# Designing a nanobody against a Streptomyces peptidoglycan-binding protein

The target, a peptidoglycan-binding protein from Streptomyces (possibly one domain of it): MPPSPASPTAPADEPTLRRHDSGPQVVDLQRRLAQLGLWTLPQRGRFDQHLDEAVQWFQAKYGVRGDPPGVYGPATRRRLESLTS

The starting nanobody, numbered sequentially like the target: QVQLQESGGGLVQPGGSLRLSCAASGFTINDYTMGWFRQAPGKEREFVAASRWSYGITNYADSVKGRFTISTDNAKNTVYLQMNSLNSGDTAVYYCAALKEIRPPMSISSNYDYWGQGTQVTVSS

This is the structural model for those sequences.
């Protein structure tokens, strides 16, 4: 199936999420962190200072390397998605 | 007995820099979460910066990120806040705070167990 008139082969990687981002992918991040007890605040889809810190705690607890602290990049996403549903 | 003593406040021109110090006694700062908060007249106390160095976790308020840096000198058991590019919105009494437990988030003042008496920073044009 050809995707939108723009190529469906647009970036294969999911976007990196960071402070000030918003949207449903941020909600998914909050939801997955909540499954591990690392997010106890509302899942409102805003990447604020609290979520920045929660990502840092996840990275530290699970030994994630390869992404900047507090940035939900490919390494952090891979690890988190392997531990959650 | 845990004690925190801030110093280094003063009067500075816009665009200037100051470094605040927080000398800690009664505990080792590396074993605690250390934070800086500030309160301007007529406003609520707000988060500035915090770190738990034993875990490599550091957080900054949006209003100061990129301009302020929290750091330590473990030999002196002292926490610093380097403040650059100061503006009038930074005028406040700055407080050092310490939290022994791992109780995220570090940005919430009610989580902190110990507080210094504060040091005044005034940015005037």
């Amino acid at each position: 199936m050809p995707p939108s008139p723009a190529s469906p082969t647009a970036p294969a990687d999911e976007p990196t999420l960071r402070r000030h981002d918003s949207g449903p992918q941020v909600v998914d991040l909050q939801r997955r962190l909540a499954q591990l007890g690392l997010w106890t605040l509302p899942q409102r889809g805003r990447f604020d200072q609290h979520l920045d810190e929660a990502v840092q705690w996840f990275q530290a607890k699970y030994g994630v390397r390869g992404d900047p602290p507090g940035v939900y990049g490919p390494a952090t996403r891979r690890r988190l998605e392997s531990l959650t549903s | 007995q845990v004690q925190l003593q801030e110093s280094g406040g003063g009067l500075v021109q816009p665009g200037g820099s100051l470094r605040l110090s927080c000398a800690a006694s009664g505990f080792t700062i590396n074993d605690y979460t250390m934070g800086w908060f500030r309160q301007a007249p007529g406003k609520e106390r707000e988060f500035v910066a915090a770190s738990r160095w034993s875990y490599g976790i550091t957080n900054y308020a949006d209003s100061v990120k990129g301009r302020f840096t929290i750091s330590t000198d473990n030999a002196k058991n002292t926490v610093y806040l380097q403040m650059n590019s100061l503006n009038s919105g930074d005028t406040a009494v700055y407080y050092c705070a310490a939290l022994k437990e791992i109780r995220p988030p570090m940005s919430i003042s009610s989580n902190y167990d110990y507080w210094g008496q504060g040091t005044q920073v005034t940015v005037s044009s």

Every structure and every effect on binding described here is predicted by computation, not measured.

## CDR3 and CDR2 around target H50 and E53

Binder M106 in CDR3 rests against target E53 and hydrogen-bonds to it through its backbone, while binder I108 only grazes target H50. What happens with M106->R + I108->L?

Predicted binding is greatly reduced, and the model cannot place the nanobody reliably. Arginine might seem a natural partner for glutamate, but it may fit less well than the flexible, nonpolar methionine. Either swap could be responsible, and the starting design remains the incumbent.

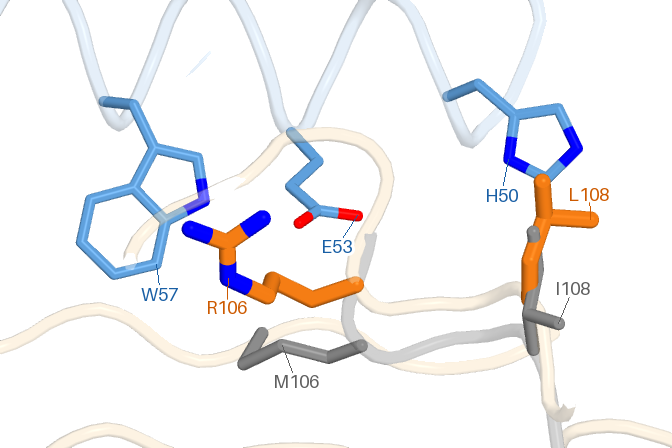
Binder M106->R + I108->L near target H50, E53 and W57, with old side chains in gray, new ones in orange and target residues in blue. Throughout, dashed lines are the polar contacts of just the one model drawn; the description keeps to bonds found in a majority of the models.

In CDR2, binder N59 hydrogen-bonds to target R19, E53 and the backbone of Q49. Binder P104 in CDR3 lies against target W57. How does N59->Q + P104->H fare?

Computed binding goes down, with no dependable placement. Glutamine keeps the amide but extends its reach, and histidine gives up proline's rigid ring, so either could upset a close fit.

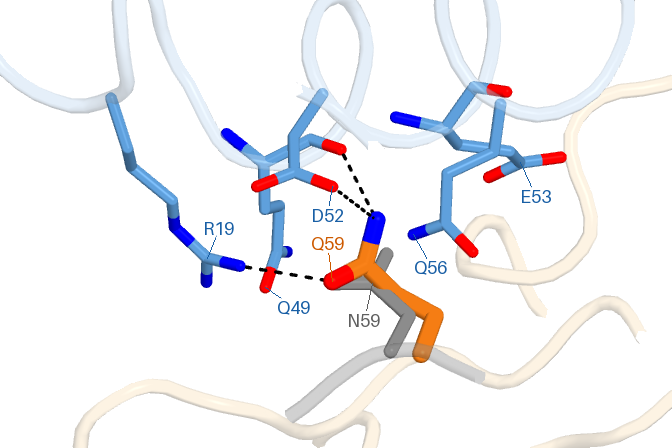
Binder N59->Q with target R19, Q49, D52, E53 and Q56.

What about N59->D + M106->P, changing binder residues that both hydrogen-bond to target E53?

The pair is predicted to be very damaging, and the binding geometry becomes uncertain. Aspartate would bring negative charge near target E53, while proline lacks the backbone NH that could donate a bond to it. Both explanations are plausible.

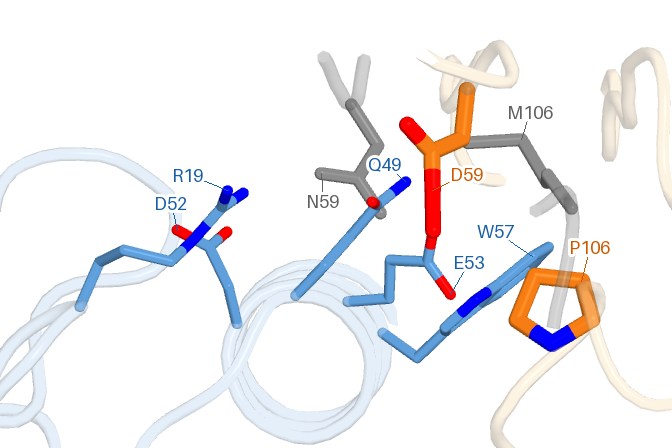
Binder N59->D + M106->P with target R19, Q49, D52, E53 and W57.

Binder G56 in CDR2 brushes target Q56, and binder S107 in CDR3 hydrogen-bonds to target H50. What does G56->I + S107->R do?

This variant is a much poorer predicted binder, with no trustworthy arrangement. Isoleucine may strain a turn that relies on glycine, or arginine may sit badly near target R19.

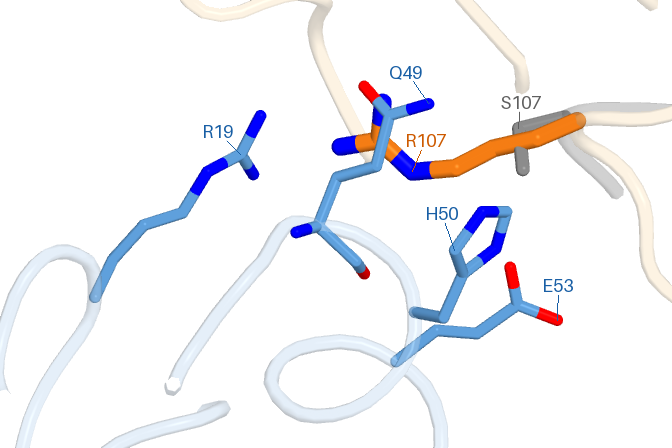
Binder S107->R, overlaid on the earlier design's pose, with target R19, Q49, H50 and E53.

The next step is I29->V + S107->Y. Binder I29 in CDR1 has no lasting contact with the target, whereas binder S107 has its bond to target H50. Which way does the prediction move?

Predicted binding is improved, and this becomes the incumbent. Binder Y107 packs against target H50 and E53, and binder D62 in the framework gains a backbone hydrogen bond to target Q49. The broad aromatic ring probably offers more than serine's hydrogen bond did. Binder V29 stays clear of the target, though an indirect contribution cannot be excluded.

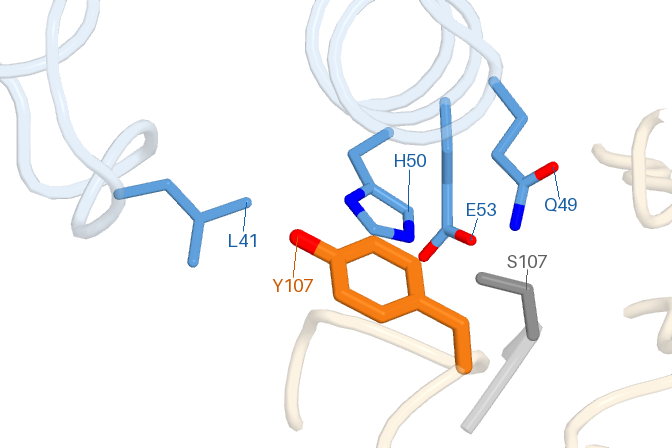
Binder S107->Y with target L41, Q49, H50 and E53.

## The helical face from target E53 to A60

Binder I57 in CDR2 sits against target Q56, W57 and A60. What follows from I57->L alone?

The swap is strongly disfavored by the calculation, which no longer settles on a complex. Leucine has the same size and nonpolar character as isoleucine but branches farther from the backbone, so shape appears to matter here.

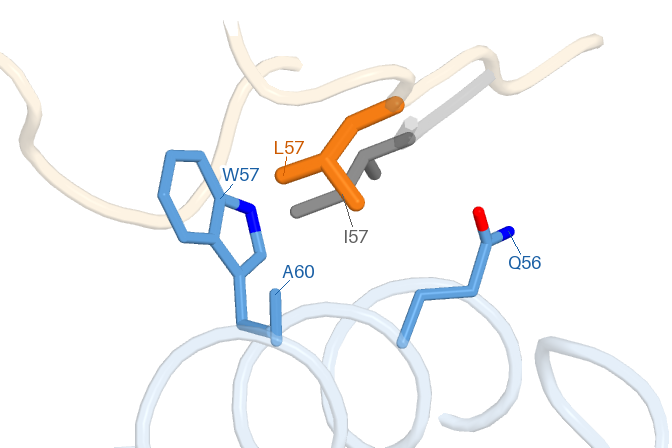
Binder I57->L with target Q56, W57 and A60.

Binder P105 in CDR3 makes only glancing contact with target E53. What is the effect of P105->G?

Computed binding goes up sharply, giving a new incumbent. Binder G105 forms a backbone hydrogen bond to target E53, and the nanobody shifts so that its P104 also packs against target L38 and E53. Binder N59 trades its bonds to target Q49 and E53 for one to Q56, while binder T58 loses its backbone bond to that glutamine. Removing proline frees a backbone NH and loosens the loop, which likely lets CDR3 settle around the glutamate.

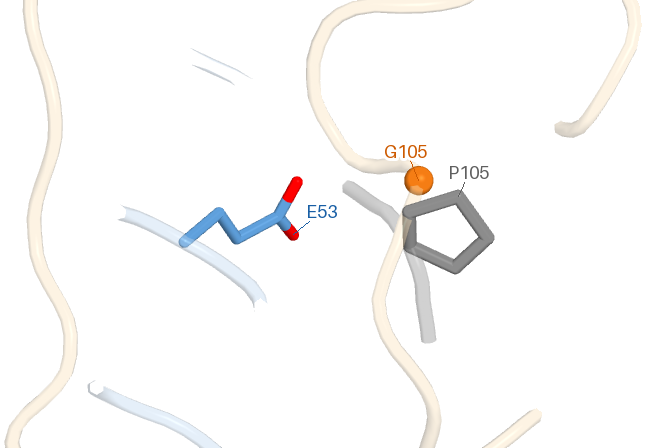
Binder P105->G beside target E53.

Binder Y107 now covers target Q49, H50 and E53, and binder M106 still packs and bonds with E53. How does M106->W + Y107->S compare?

Predicted binding is heavily reduced, leaving no credible docking. Returning to serine removes the aromatic surface, and tryptophan may be too bulky for methionine's place. This step cannot separate the two effects.

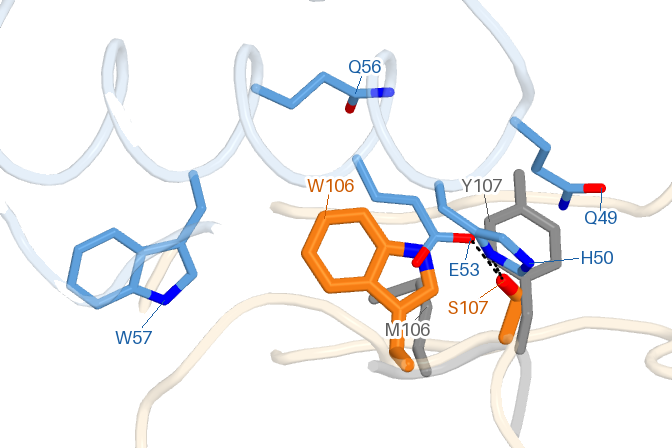
Binder M106->W + Y107->S with target Q49, H50, E53, Q56 and W57.

Binder P104 nestles among target L38, E53, A54 and W57, next to the backbone bond from binder G105 to target E53. What comes of P104->V + G105->D?

The calculation strongly disfavors the pair and gives no reliable orientation. Aspartate would put an acid beside the target's glutamate, and valine may not reproduce the bend that proline imposes.

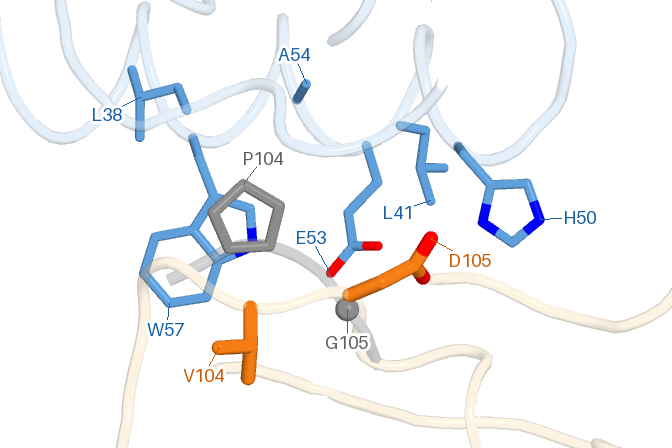
Binder P104->V + G105->D, overlaid on the earlier design's pose, with target L38, L41, H50, E53, A54 and W57.

## Around target Q56, W57 and K61

Binder R52 in CDR2 and binder I102 in CDR3 both lean on target W57. What happens under R52->I + I102->N?

The result is a better predicted binder and takes over as incumbent. Both new residues still pack against target W57, and binder N102 adds a backbone hydrogen bond to target K61. That bond may help, as may a compact nonpolar side chain at binder position 52, but neither swap is tested alone.

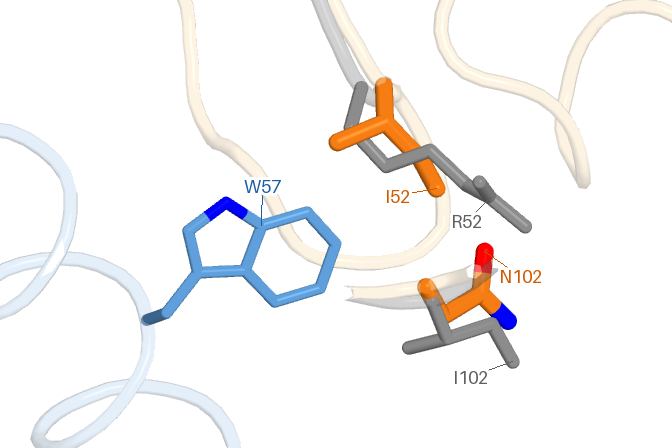
Binder R52->I + I102->N beside target W57.

With binder N59 bonded to target Q56 and binder Y107 spread over target Q49, H50 and E53, where does N59->P + Y107->S lead?

Computed binding goes down steeply, and the nanobody's position is left unresolved. Proline cannot make asparagine's side-chain bond and may distort the strand, while serine again covers far less surface than tyrosine.

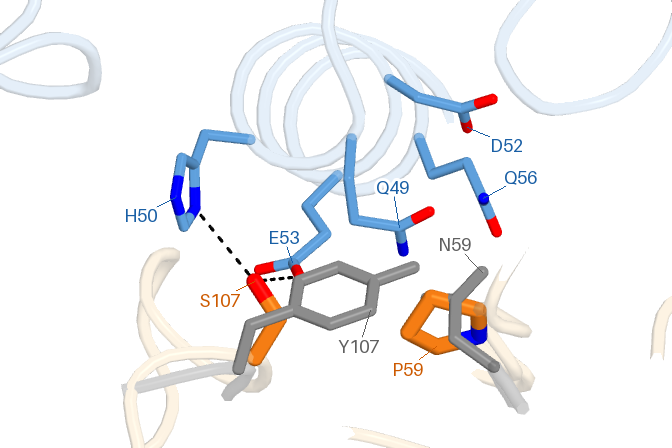
Binder N59->P + Y107->S with target Q49, H50, D52, E53 and Q56.

What if the only swap is N59->G, at the binder residue that hydrogen-bonds to target Q56?

It is predicted to be highly damaging. Binder G59 makes no stable contact with the target, and the losses spread: binder Y55 leaves target K61, and binder N102 loses its hold on target W57 and K61. The asparagine thus seems to steady the interface well beyond its own bond.

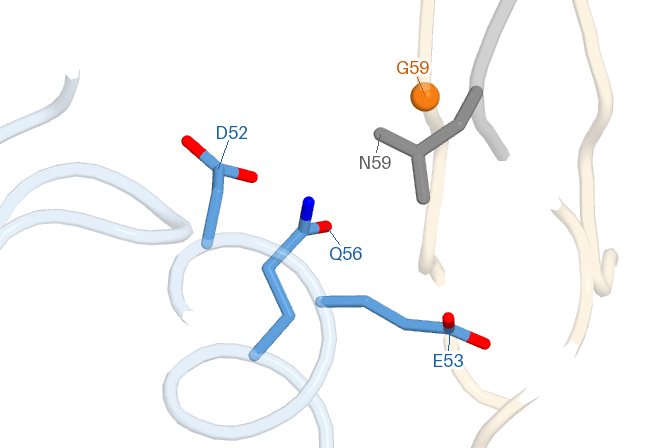
Binder N59->G with target D52, E53 and Q56.

## CDR contacts from target L38 to K61

Binder T33 in CDR1 just skims target W57, while binder P104 fits among target L38, E53, A54 and W57. How is T33->S + P104->N received?

Predicted binding is reduced by a wide margin. Binder S33 makes no persistent contact. Binder N104 hydrogen-bonds to the backbone of target L38 and stays against E53 and W57, but no longer packs on L38 or A54.

Elsewhere, binder T58, N59 and Y60 gain bonds to target Q56, E53 and R19, respectively, while binder N59, Y55 and Y107 lose their respective contacts with target Q56, K61 and Q49. The new hydrogen bonds apparently cannot replace the snug nonpolar fit, although the CDR1 swap may share the blame.

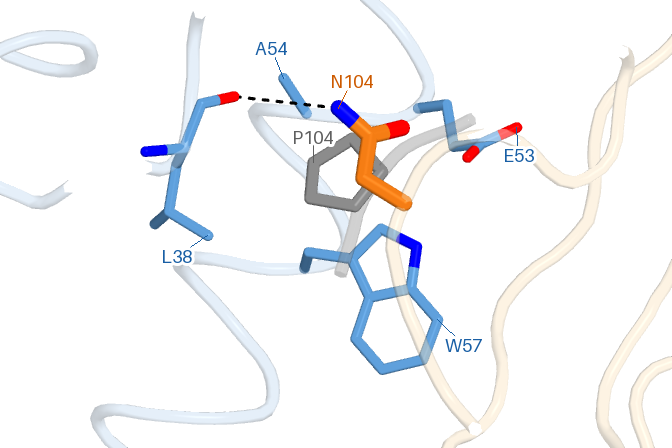
Binder P104->N with target L38, E53, A54 and W57.

Binder R103 in CDR3 lightly touches target E53 and W57, and binder G105 bonds to E53 through its backbone. What does R103->K + G105->I bring?

It yields a far poorer predicted binder that cannot be positioned with confidence. Lysine preserves the charge, so the likelier cause is isoleucine crowding or stiffening the loop beside target E53, though the pairing leaves this unproven.

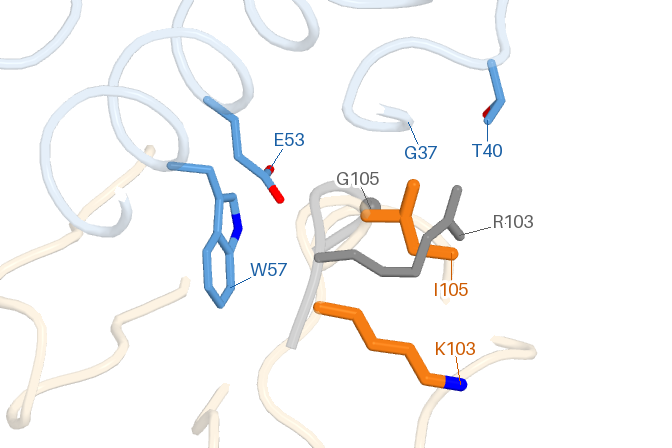
Binder R103->K + G105->I with target G37, T40, E53 and W57.

Binder Y55 in CDR2 stretches across target W57, A60 and K61. What changes with Y55->I?

Computed binding goes down. Binder I55 keeps target W57 and A60 but misses K61, and binder N102 also loses its bond to that lysine. A salt bridge appears between binder D62 and target R19, yet seemingly does not make up for tyrosine's longer reach.

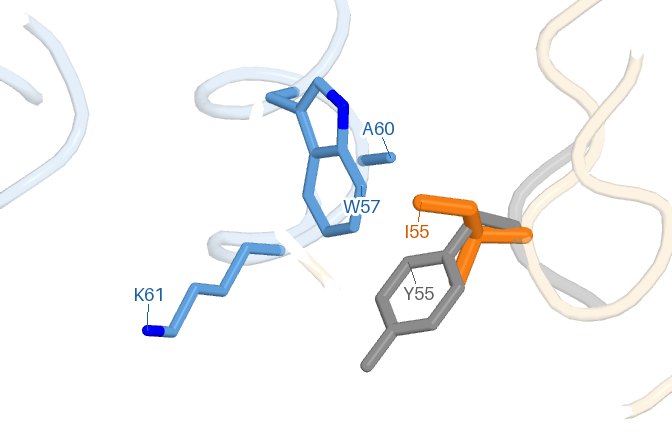
Binder Y55->I with target W57, A60 and K61.

Binder T58 in CDR2 has only a faint contact with target Q56, and binder Y107 lies over target Q49, H50 and E53. What about T58->S + Y107->R?

This step is strongly disfavored by the calculation. Binder S58 behaves much like the threonine. Binder R107 retains target Q49 and H50, but loses the packing on E53 and brings positive charge close to R19. Binder N102 loses its bond to target K61 and binder P104 leaves target A54, despite new contacts from binder I57 to target A60 and binder D62 to target R19. Repulsion and the missing ring are plausible causes, though the arginine swap is not isolated.

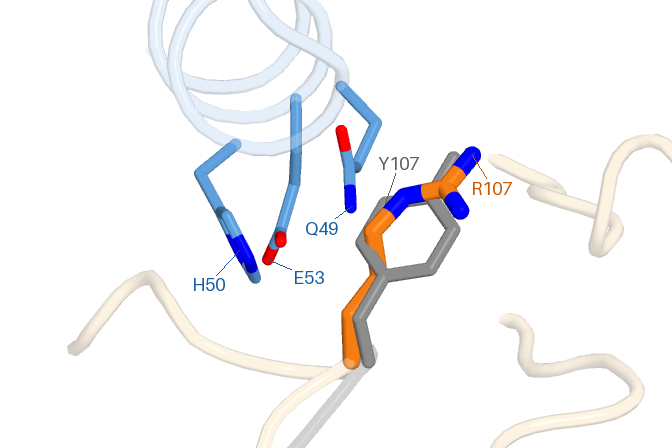
Binder Y107->R with target Q49, H50 and E53.

## What this target wants

The best design carries I29->V + R52->I + I102->N + P105->G + S107->Y. It is a far better predicted binder than the start, with a confidently modelled interface.

Its sequence: QVQLQESGGGLVQPGGSLRLSCAASGFTVNDYTMGWFRQAPGKEREFVAASIWSYGITNYADSVKGRFTISTDNAKNTVYLQMNSLNSGDTAVYYCAALKENRPGMYISSNYDYWGQGTQVTVSS

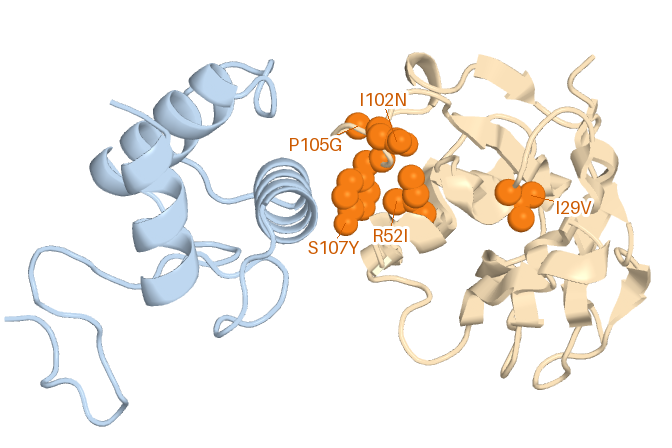
The whole final complex, with the target in pale blue, the binder in pale orange and side chains that differ from the start as orange spheres.

The predictions favor close packing around target W57, supplied by binder I52, Y55, I57, N102 and P104. They prefer isoleucine to leucine at binder position 57, a tyrosine long enough to reach target K61 at position 55, and proline at position 104 against target L38 and A54.

At target E53, they favor backbone hydrogen bonds from binder G105 and M106, with the aromatic binder Y107 covering target Q49, H50 and E53. The small amide of binder N59 suits target Q56, and the backbone of binder N102 engages target K61.

The calculations argue against restoring proline at binder position 105 or removing the side chain at 59. On the weaker evidence of paired swaps, they also disfavor bulk or negative charge at binder position 105, serine or arginine at 107, and the replacements tried at 104 and 106.